A phenylalanine set among acidic residues marks one strand of the target, the ferredoxin subunit of a bacterial 3-phenylpropionate/cinnamic acid dioxygenase. The binder is an 80-residue miniprotein. All structures and outcomes here are model predictions, untested by experiment.

Target sequence: MAWVQVAGLADMKEGQGVKICYLGRVVAVFLTEGELYAVDDRCTHAEASLSEGEVFDTEVECPLHGAVFDLVTGEALTFPATRPVGTYPTRVEEGKVLVQVPEDGPGSV

Starting binder: QPFFFFGKKERELEFDGFVVFIKWRKKKVAFRYQNGNGFAKRRVVPASEVKTEKDLERKAKEFIKLVKVELKEFEKELNQ

Predicted structure:
């Protein structure tokens, strides 16, 4: 497990996602309602980037087919998704947003 | 402020037998539908697109059209 820098907190915008890649694992990080959340970037229904999705409260909508995921738990909340996305710890340190990512991710080289 | 244009943060509208739940936030409006059979759908639009009762009804009807299409797909998968 490694803490990976995502962005400066001041550069994070409410309701928008930031995508990072670490050892082939792609993670979407969101600032919403004053809290940070990190989930797998790839929608479990189709190949789409959740970091580009519409956020409302603590939910994100996949931009391709509109499947909604809970950012807190990773659960699929609406059709057509039925499987959850992974979630990752976040923290802020010295004004920097960090996410904890496995070092053995699915795209590890 | 568009958030409180209709005097409420939440509304419920019904068209064609579909009940749509609507929530306002500062810059966004969410339309939501769910049935008792495991189907749920959400659509979010900018609050600037929902300034009047007519805007709200138009957006709700647009959302219901989407729901009708996706509900047919869901029911096909449910019966398999």
């Amino acid at each position: 497990m490694a803490w990976v820098q995502v962005a400066g907190l001041a550069d994070m915008k409410e309701g928008q996602g930031v995508k990072i890649c670490y050892l082939g694992r792609v993670v979407a990080v969101f600032l919403t309602e004053g809290e940070l959340y990190a989930v797998d970037d790839r929608c479990t229904h189709a190949e789409a980037s959740l970091s580009e999705g519409e956020v409302f409260d603590t939910e994100v909508e996949c931009p391709l087919h509109g499947a909604v995921f809970d950012l807190v738990t990773g659960e699929a909340l609406t059709f057509p998704a039925t499987r959850p996305v992974g979630t990752y710890p976040t923290r802020v340190e010295e004004g920097k947003v960090l996410v904890q990512v496995p070092e053995d991710g699915p795209g590890s080289v | 402020q568009p958030f409180f244009f209709f005097g409420k943060k939440e509304r419920e509208l019904e068209f064609d037998g579909f009940v749509v739940f609507i929530k306002w936030r500062k810059k966004k409006v969410a339309f939501r539908y769910q049935n008792g059979n495991g189907f749920a759908k959400r659509r979010v639009v900018p609050a600037s697109e929902v300034k009047t009762e007519k805007d709200l009804e138009r957006k709700a009807k647009e959302f219901i059209k989407l729901v009708k299409v996706e509900l047919k797909e869901f029911e096909k998968e449910l019966n398999q």

The starting binder has no reliably predicted position on the target. Each step changes the running best, which begins as this sequence.

## Step 1: Lys23Glu

Applied to the running best, Lys23Glu is predicted to disfavor binding. It reverses a charge on the binder's second strand, but neither version docks convincingly, so no contact explains the loss.

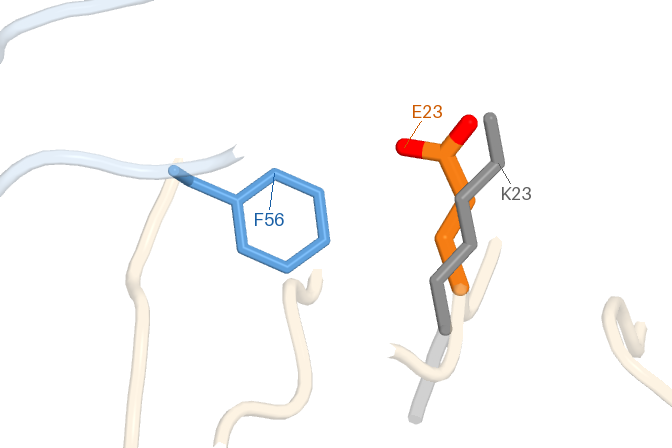
Lys23Glu near target Phe56, with the old side chain gray, the new one orange and target residues blue, as in all close-ups. Throughout, dashed lines are the polar contacts of just the one model drawn; the description keeps to bonds found in a majority of the models.

## Step 2: Ala40Trp + Lys41Tyr + Val44His

Ala40Trp + Lys41Tyr + Val44His sends predicted binding down. Three rings join the binder's fourth strand without giving it a settled position, and their effects cannot be separated.

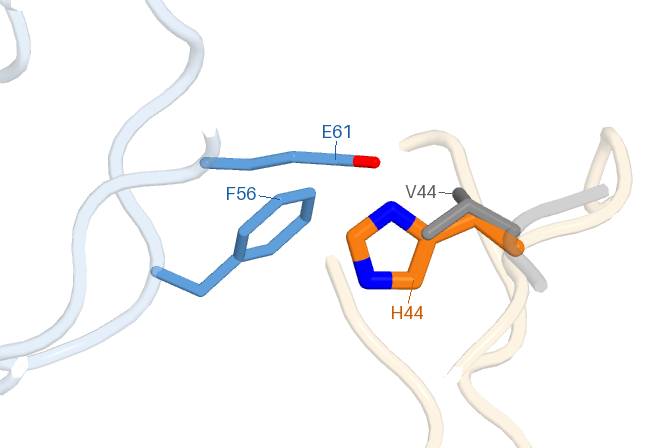
Val44His with target Phe56 and Glu61, the old binder laid onto the new pose.

## Step 3: Lys28Arg

Once Lys28Arg is in the sequence, affinity is expected to be lower. The binder's third strand keeps its positive charge, and with docking still uncertain the cause is unclear.

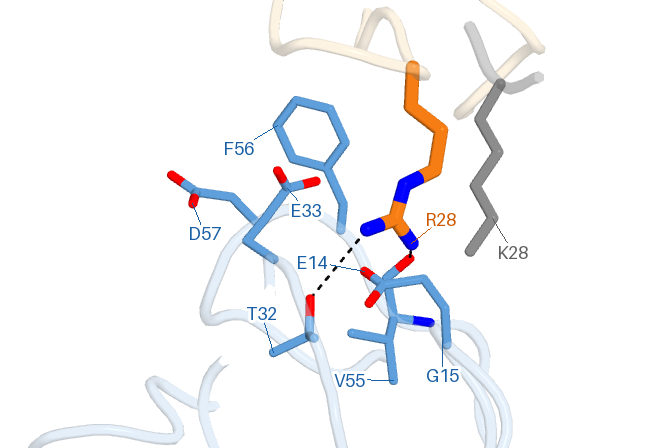
Lys28Arg with target residues including Glu33, Val55, Phe56 and Asp57.

## Step 4: Arg43His + Val44Ile

From what the model says, Arg43His + Val44Ile likely diminishes binding. The binder's fourth strand gives up a charge and gains a little hydrophobic bulk, but there is no dependable interface to interpret.

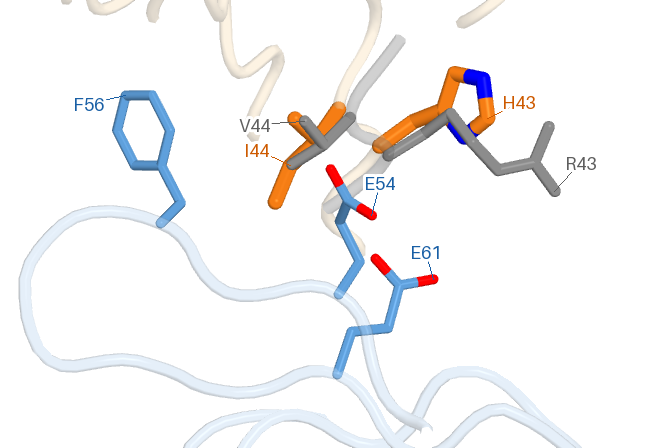
Val44Ile and Arg43His with target Glu54, Phe56 and Glu61.

## Step 5: Arg42Asn + Phe74Val

Arg42Asn + Phe74Val disfavors binding in the model. One side chain shrinks on the binder's fourth strand and another on its helix, and placement remains unresolved. The starting sequence is still the running best.

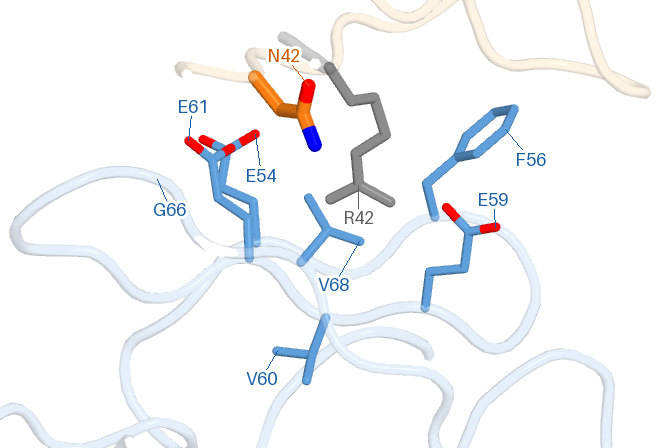
Arg42Asn with target residues including Glu61, Gly66 and Val68.

## Step 6: Arg42Ala + Val44Ile + Glu70Asp

With Arg42Ala + Val44Ile + Glu70Asp, predicted binding goes up, and a well-defined complex appears. Binder Ala42 grazes target Glu61, Gly66, Val68 and Thr78. Binder Ile44 rests against target Glu54 and Phe56, and its backbone hydrogen-bonds to Glu61. On the binder's helix, Asp70 lies against target Phe79.

Removing the long arginine may let the fourth strand approach the target, though no change is isolated here. Ile44 gave no such complex in step 4. All three changes are carried forward.

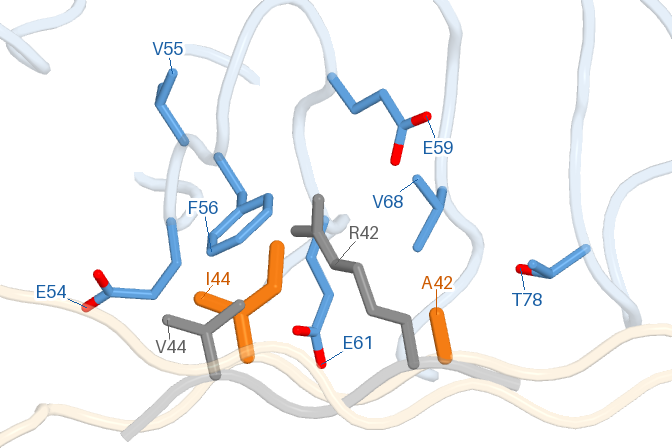
Arg42Ala and Val44Ile with target residues including Glu54, Phe56, Glu61, Val68 and Thr78.

## Step 7: Ser48Glu

With Ser48Glu in place, computed affinity is essentially unchanged. Neither side chain at this binder loop position makes lasting contact with the target, which probably explains the tolerance. Ser48 stays.

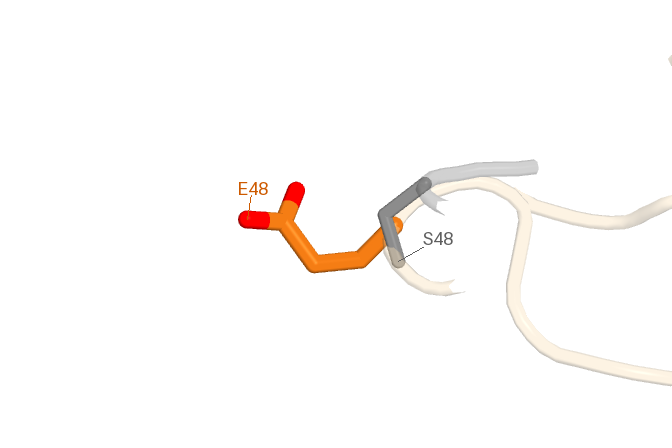
Ser48Glu, with no target residue close enough to draw.

## Step 8: Ile44Met

The model suggests that Ile44Met greatly diminishes binding. Binder Ile44 had packed against target Glu54 and Phe56 and bonded through its backbone to Glu61, whereas the methionine variant cannot be placed with confidence. Both residues are hydrophobic, so shape may matter: a flexible, unbranched chain could brace the strand less well.

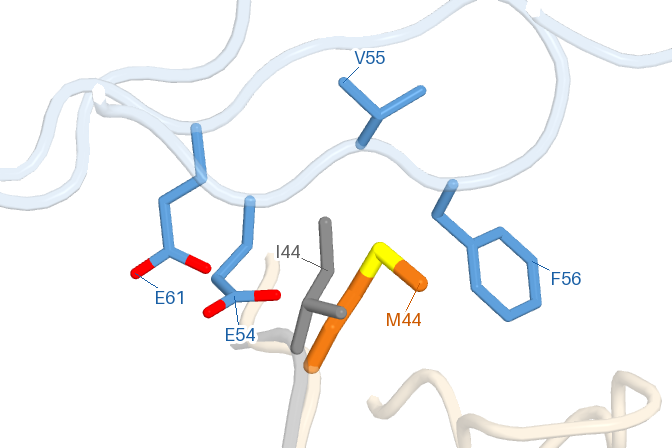
Ile44Met with target Glu54, Val55, Phe56 and Glu61, the variant laid onto the earlier design's pose.

## Step 9: Ala40Lys + Phe74Tyr

Applied to the running best, Ala40Lys + Phe74Tyr is predicted to favor binding. Binder Lys40 keeps the alanine's contact with target Thr78 and its backbone-to-backbone hydrogen bond with Phe79. Binder Tyr74 leans on that same Phe79, as its predecessor did.

The new contacts are elsewhere: binder Arg43 forms a salt bridge with target Glu61, and binder Ile44 reaches target Val55. The fourth strand may be seating more closely, and an extra positive charge should suit this acidic target, but neither change can be credited alone. Both are kept.

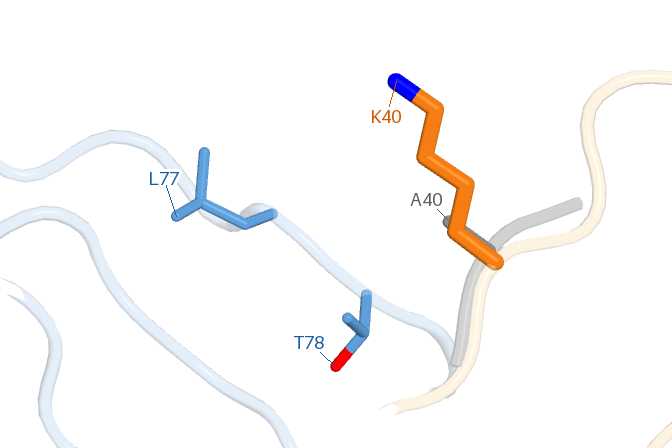
Ala40Lys beside target Leu77 and Thr78.

## Step 10: Lys28Tyr + Glu77Leu

Lys28Tyr + Glu77Leu takes predicted binding sharply down, and the defined complex is lost. Binder Lys28 had formed a salt bridge with target Glu54, hydrogen-bonded to the backbone of Val55 and packed against Phe56. Binder Glu77 had rested on target Phe79. Tyrosine cannot replace the lysine's charge, a plausible cause, although the leucine may contribute.

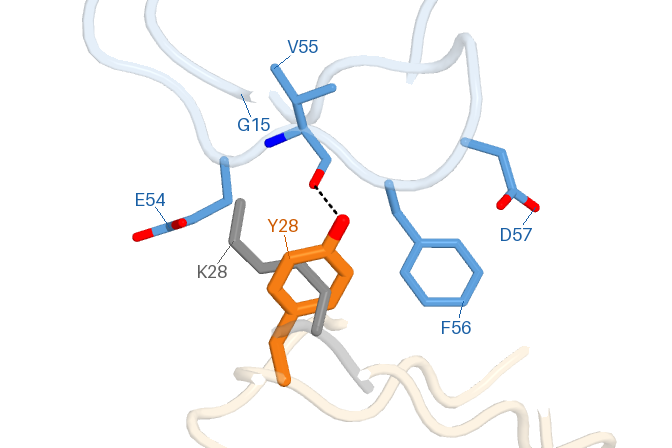
Lys28Tyr with target Gly15, Glu54, Val55, Phe56 and Asp57.

## Step 11: Arg32Tyr

Once Arg32Tyr is introduced, affinity is expected to stay about the same. On the binder's third strand, a salt bridge to target Glu59 becomes a hydrogen bond to the same residue. A neutral polar partner seems sufficient, but with no gain Arg32 remains.

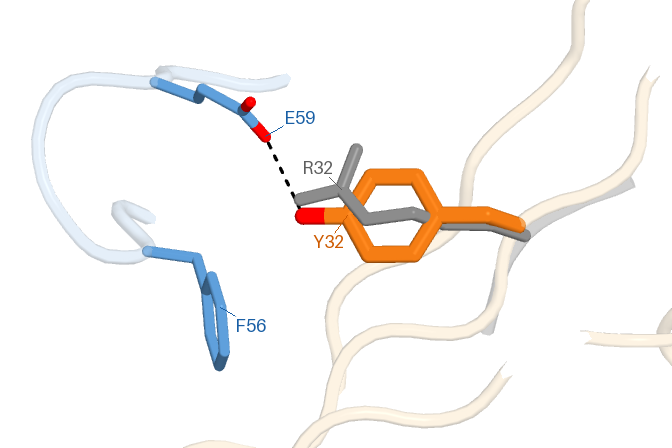
Arg32Tyr with target Phe56 and Glu59.

## Step 12: Ile44Phe

According to the model, Ile44Phe likely enhances binding. Binder Phe44 retains the contacts with target Glu54, Val55 and Phe56 and the backbone hydrogen bond to Glu61. It also spreads over target Glu59, Val60, Glu61 and Val68.

The broad, rigid ring apparently covers a patch that isoleucine only partly fills. Despite its charges, this patch offers nonpolar surface from the valines, the phenylalanine and the carbon stems of the glutamates. This design becomes the running best.

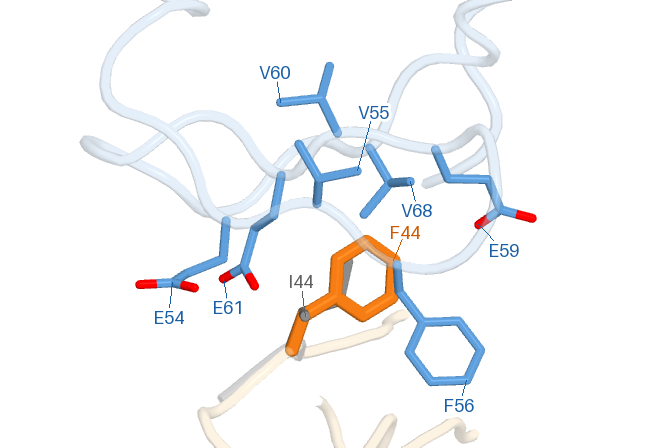
Ile44Phe among target Glu54, Val55, Phe56, Glu59, Val60, Glu61 and Val68.

## Step 13: Arg43His + Phe44Ile

Arg43His + Phe44Ile is computed to disfavor binding. Binder Arg43 only brushes target Glu61 in the running best, while His43 packs against it and adds a hydrogen bond. Binder Ile44, however, gives up the ring's packing on target Glu59, Val60, Glu61 and Val68. That smaller footprint is the likelier cause, given step 12.

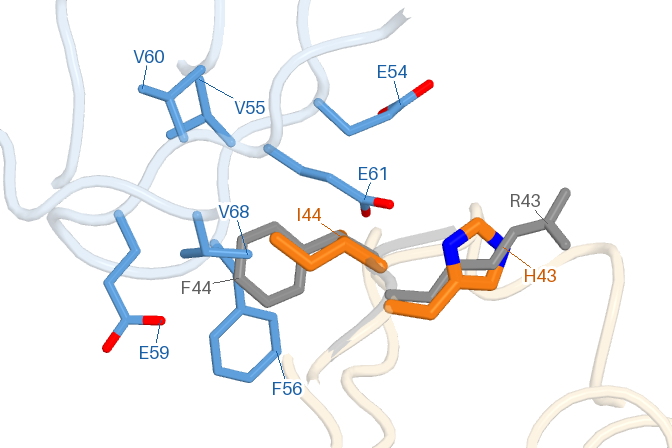
Phe44Ile and Arg43His with target residues including Phe56, Glu59, Glu61 and Val68.

## Step 14: Pro2Asn + Arg43His + Phe44Ile

Pro2Asn + Arg43His + Phe44Ile lowers predicted binding against the running best. Binder position 2 sits in a loop with no persistent target contact as either residue. The other two changes repeat the trade of step 13, and the asparagine does not rescue it.

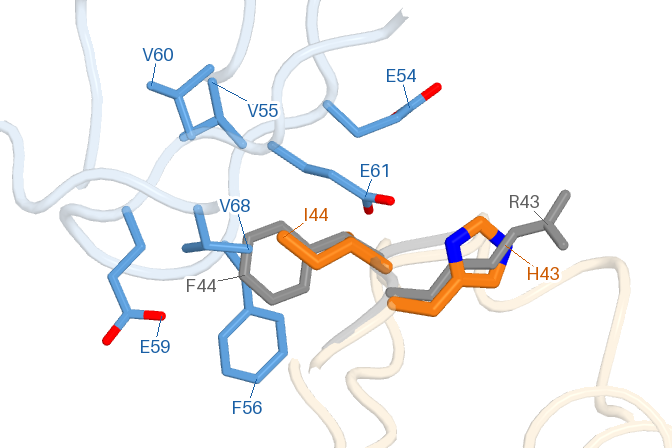
Phe44Ile and Arg43His with target residues including Glu54, Phe56, Val60 and Glu61.

## Step 15: Lys8Arg + Arg43His

With Lys8Arg + Arg43His in the sequence, modelled affinity is about level. The binder's loop position 8 has no stable target partner before or after. Binder His43 again packs on and hydrogen-bonds to target Glu61, this time with Phe44 intact, which points to the missing ring as the cost in steps 13 and 14. Neither change is kept.

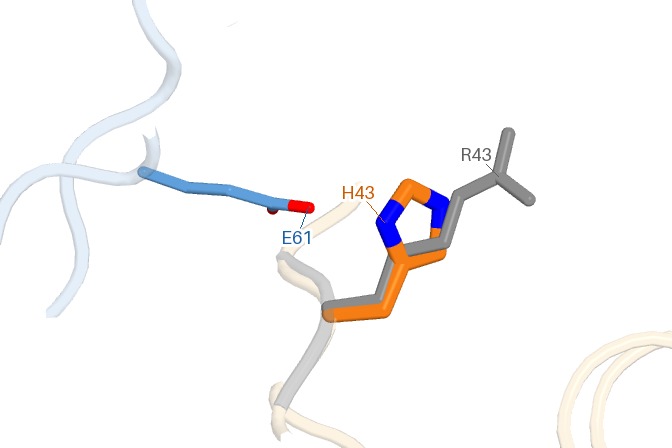
Arg43His beside target Glu61.

## Step 16: Ala42His

From the model's output, Ala42His likely weakens binding severely. Binder Ala42 had lightly touched target Glu61, Gly66, Val68 and Thr78, and with histidine there is no credible docking. Those light contacts probably mark a space too tight for a ring. The designs carrying arginine or asparagine here also lacked a defined complex, though they differed elsewhere too.

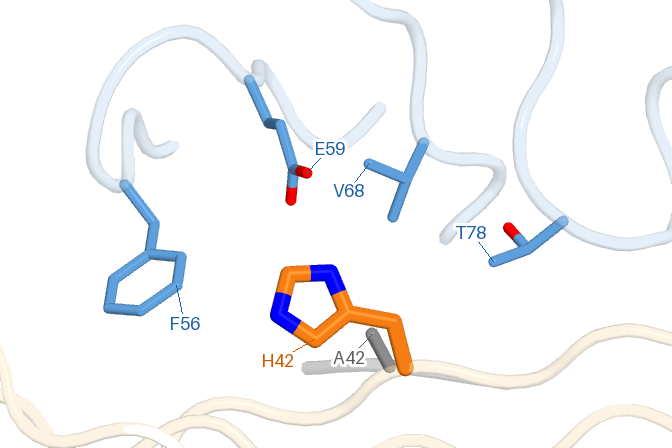
Ala42His with target Phe56, Glu59, Val68 and Thr78.

## Step 17: Arg25Lys + Phe44Trp + Pro46Asn

Applied to the running best, Arg25Lys + Phe44Trp + Pro46Asn is predicted to disfavor binding strongly. Binder Lys25 keeps the arginine's contact with target Phe56 and salt bridge to Asp57, adding packing on Asp57 and a bridge to Glu33. Binder Trp44 covers the same residues as phenylalanine, but trades the backbone hydrogen bond to target Glu61 for a bond to the backbone of Glu54.

Binder Asn46 loses the proline's slight touch on target Glu54, and binder Lys28 loses its bond to the backbone of target Val55. The larger ring may displace the strand, or losing proline may loosen it; this combination cannot distinguish them.

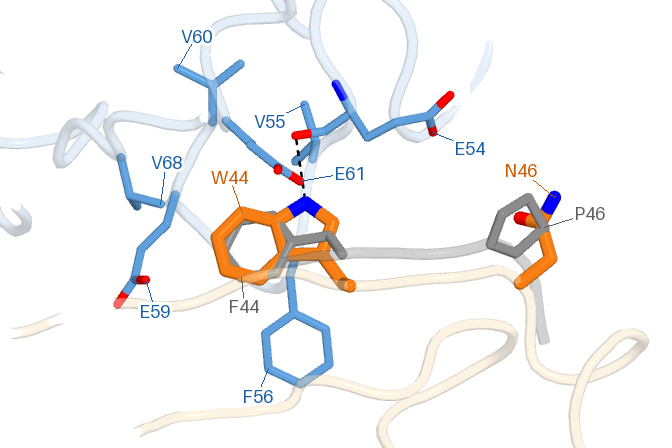
Phe44Trp and Pro46Asn with target residues including Glu54, Val55, Phe56 and Glu61.

## Step 18: Gln34Lys + Phe44Ile

Gln34Lys + Phe44Ile puts predicted binding far below the running best. Binder Ile44 again retreats to target Glu54, Val55 and Phe56 while keeping its backbone bond to Glu61. Position 34, on the binder's third strand, makes no consistent target contact either way. The contacts do not explain why this drop exceeds those of steps 13 and 14.

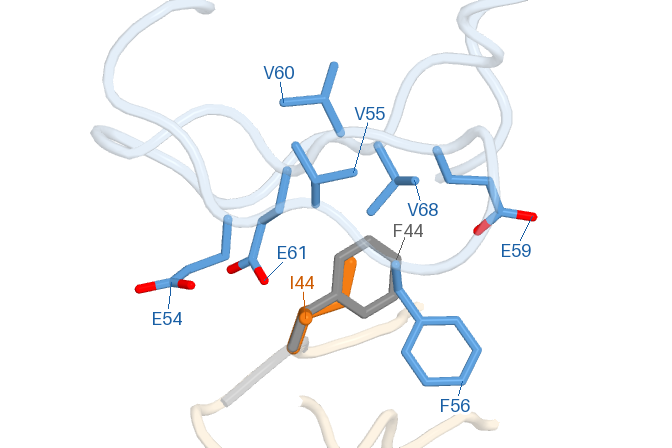
Phe44Ile with target residues including Glu54, Phe56, Glu59 and Val68.

## Step 19: Arg43His

Once Arg43His is made alone, affinity is expected to be about unchanged. Binder His43 replaces a glancing contact with packing and a hydrogen bond to target Glu61, perhaps offset by the loss of positive charge. Arg43 stays.

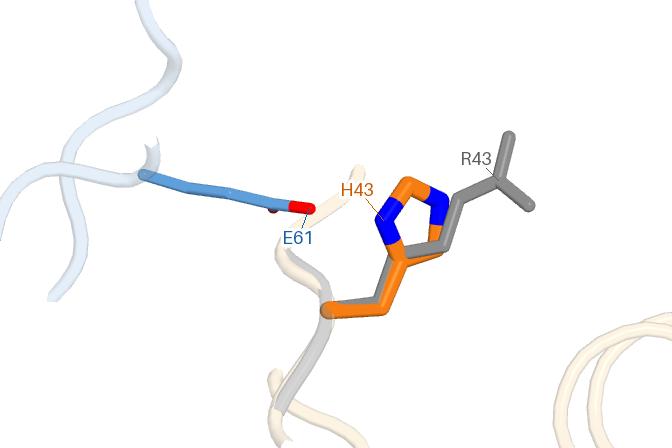
Arg43His with target Glu61.

## The best design and what the target wants

The best design comes from step 12 and carries Ala40Lys + Arg42Ala + Val44Phe + Glu70Asp + Phe74Tyr relative to the start. It is predicted to bind far better, with a confidently modelled interface.

Final binder: QPFFFFGKKERELEFDGFVVFIKWRKKKVAFRYQNGNGFKKARFVPASEVKTEKDLERKAKEFIKLVKVDLKEYEKELNQ

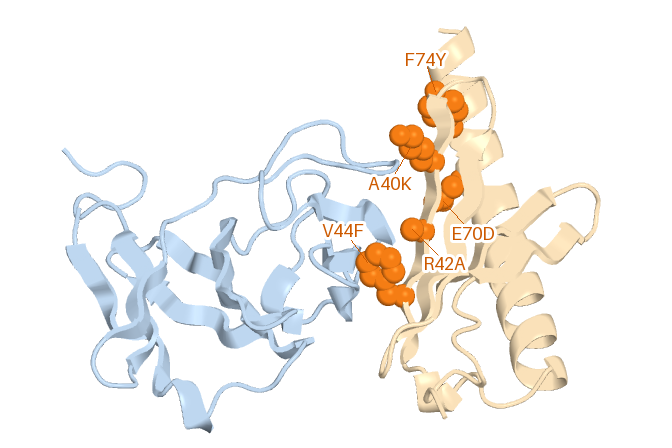
The final complex, with the target pale blue, the binder pale orange and side chains that differ from the start as orange spheres.

The predictions favor a binder that engages both of the site's phenylalanines. Target Phe56 is surrounded by binder Lys23, Arg25, Lys28, Ala30 and Phe44. Target Phe79 is met by binder Phe39 and the helix residues Asp70, Glu73, Tyr74 and Glu77, and hydrogen-bonds backbone to backbone with binder Lys40.

The clearest preferences lie on the binder's fourth strand: a small alanine at 42, and a phenylalanine at 44 that covers the patch from target Glu54 to Val68 while its backbone bonds to Glu61. Around them, binder Arg25, Lys28 and Arg32 pair with target Asp57, Glu54 and Glu59, respectively. Tyrosine at 32 and histidine at 43 are tolerated, and the binder's loop changes at 8 and 48 appear to matter little.

The predictions argue against bulk at binder position 42 and against methionine or a return to isoleucine at 44. Tryptophan at 44 and loss of the charge at 28 also call for caution, though each was tried only alongside other changes.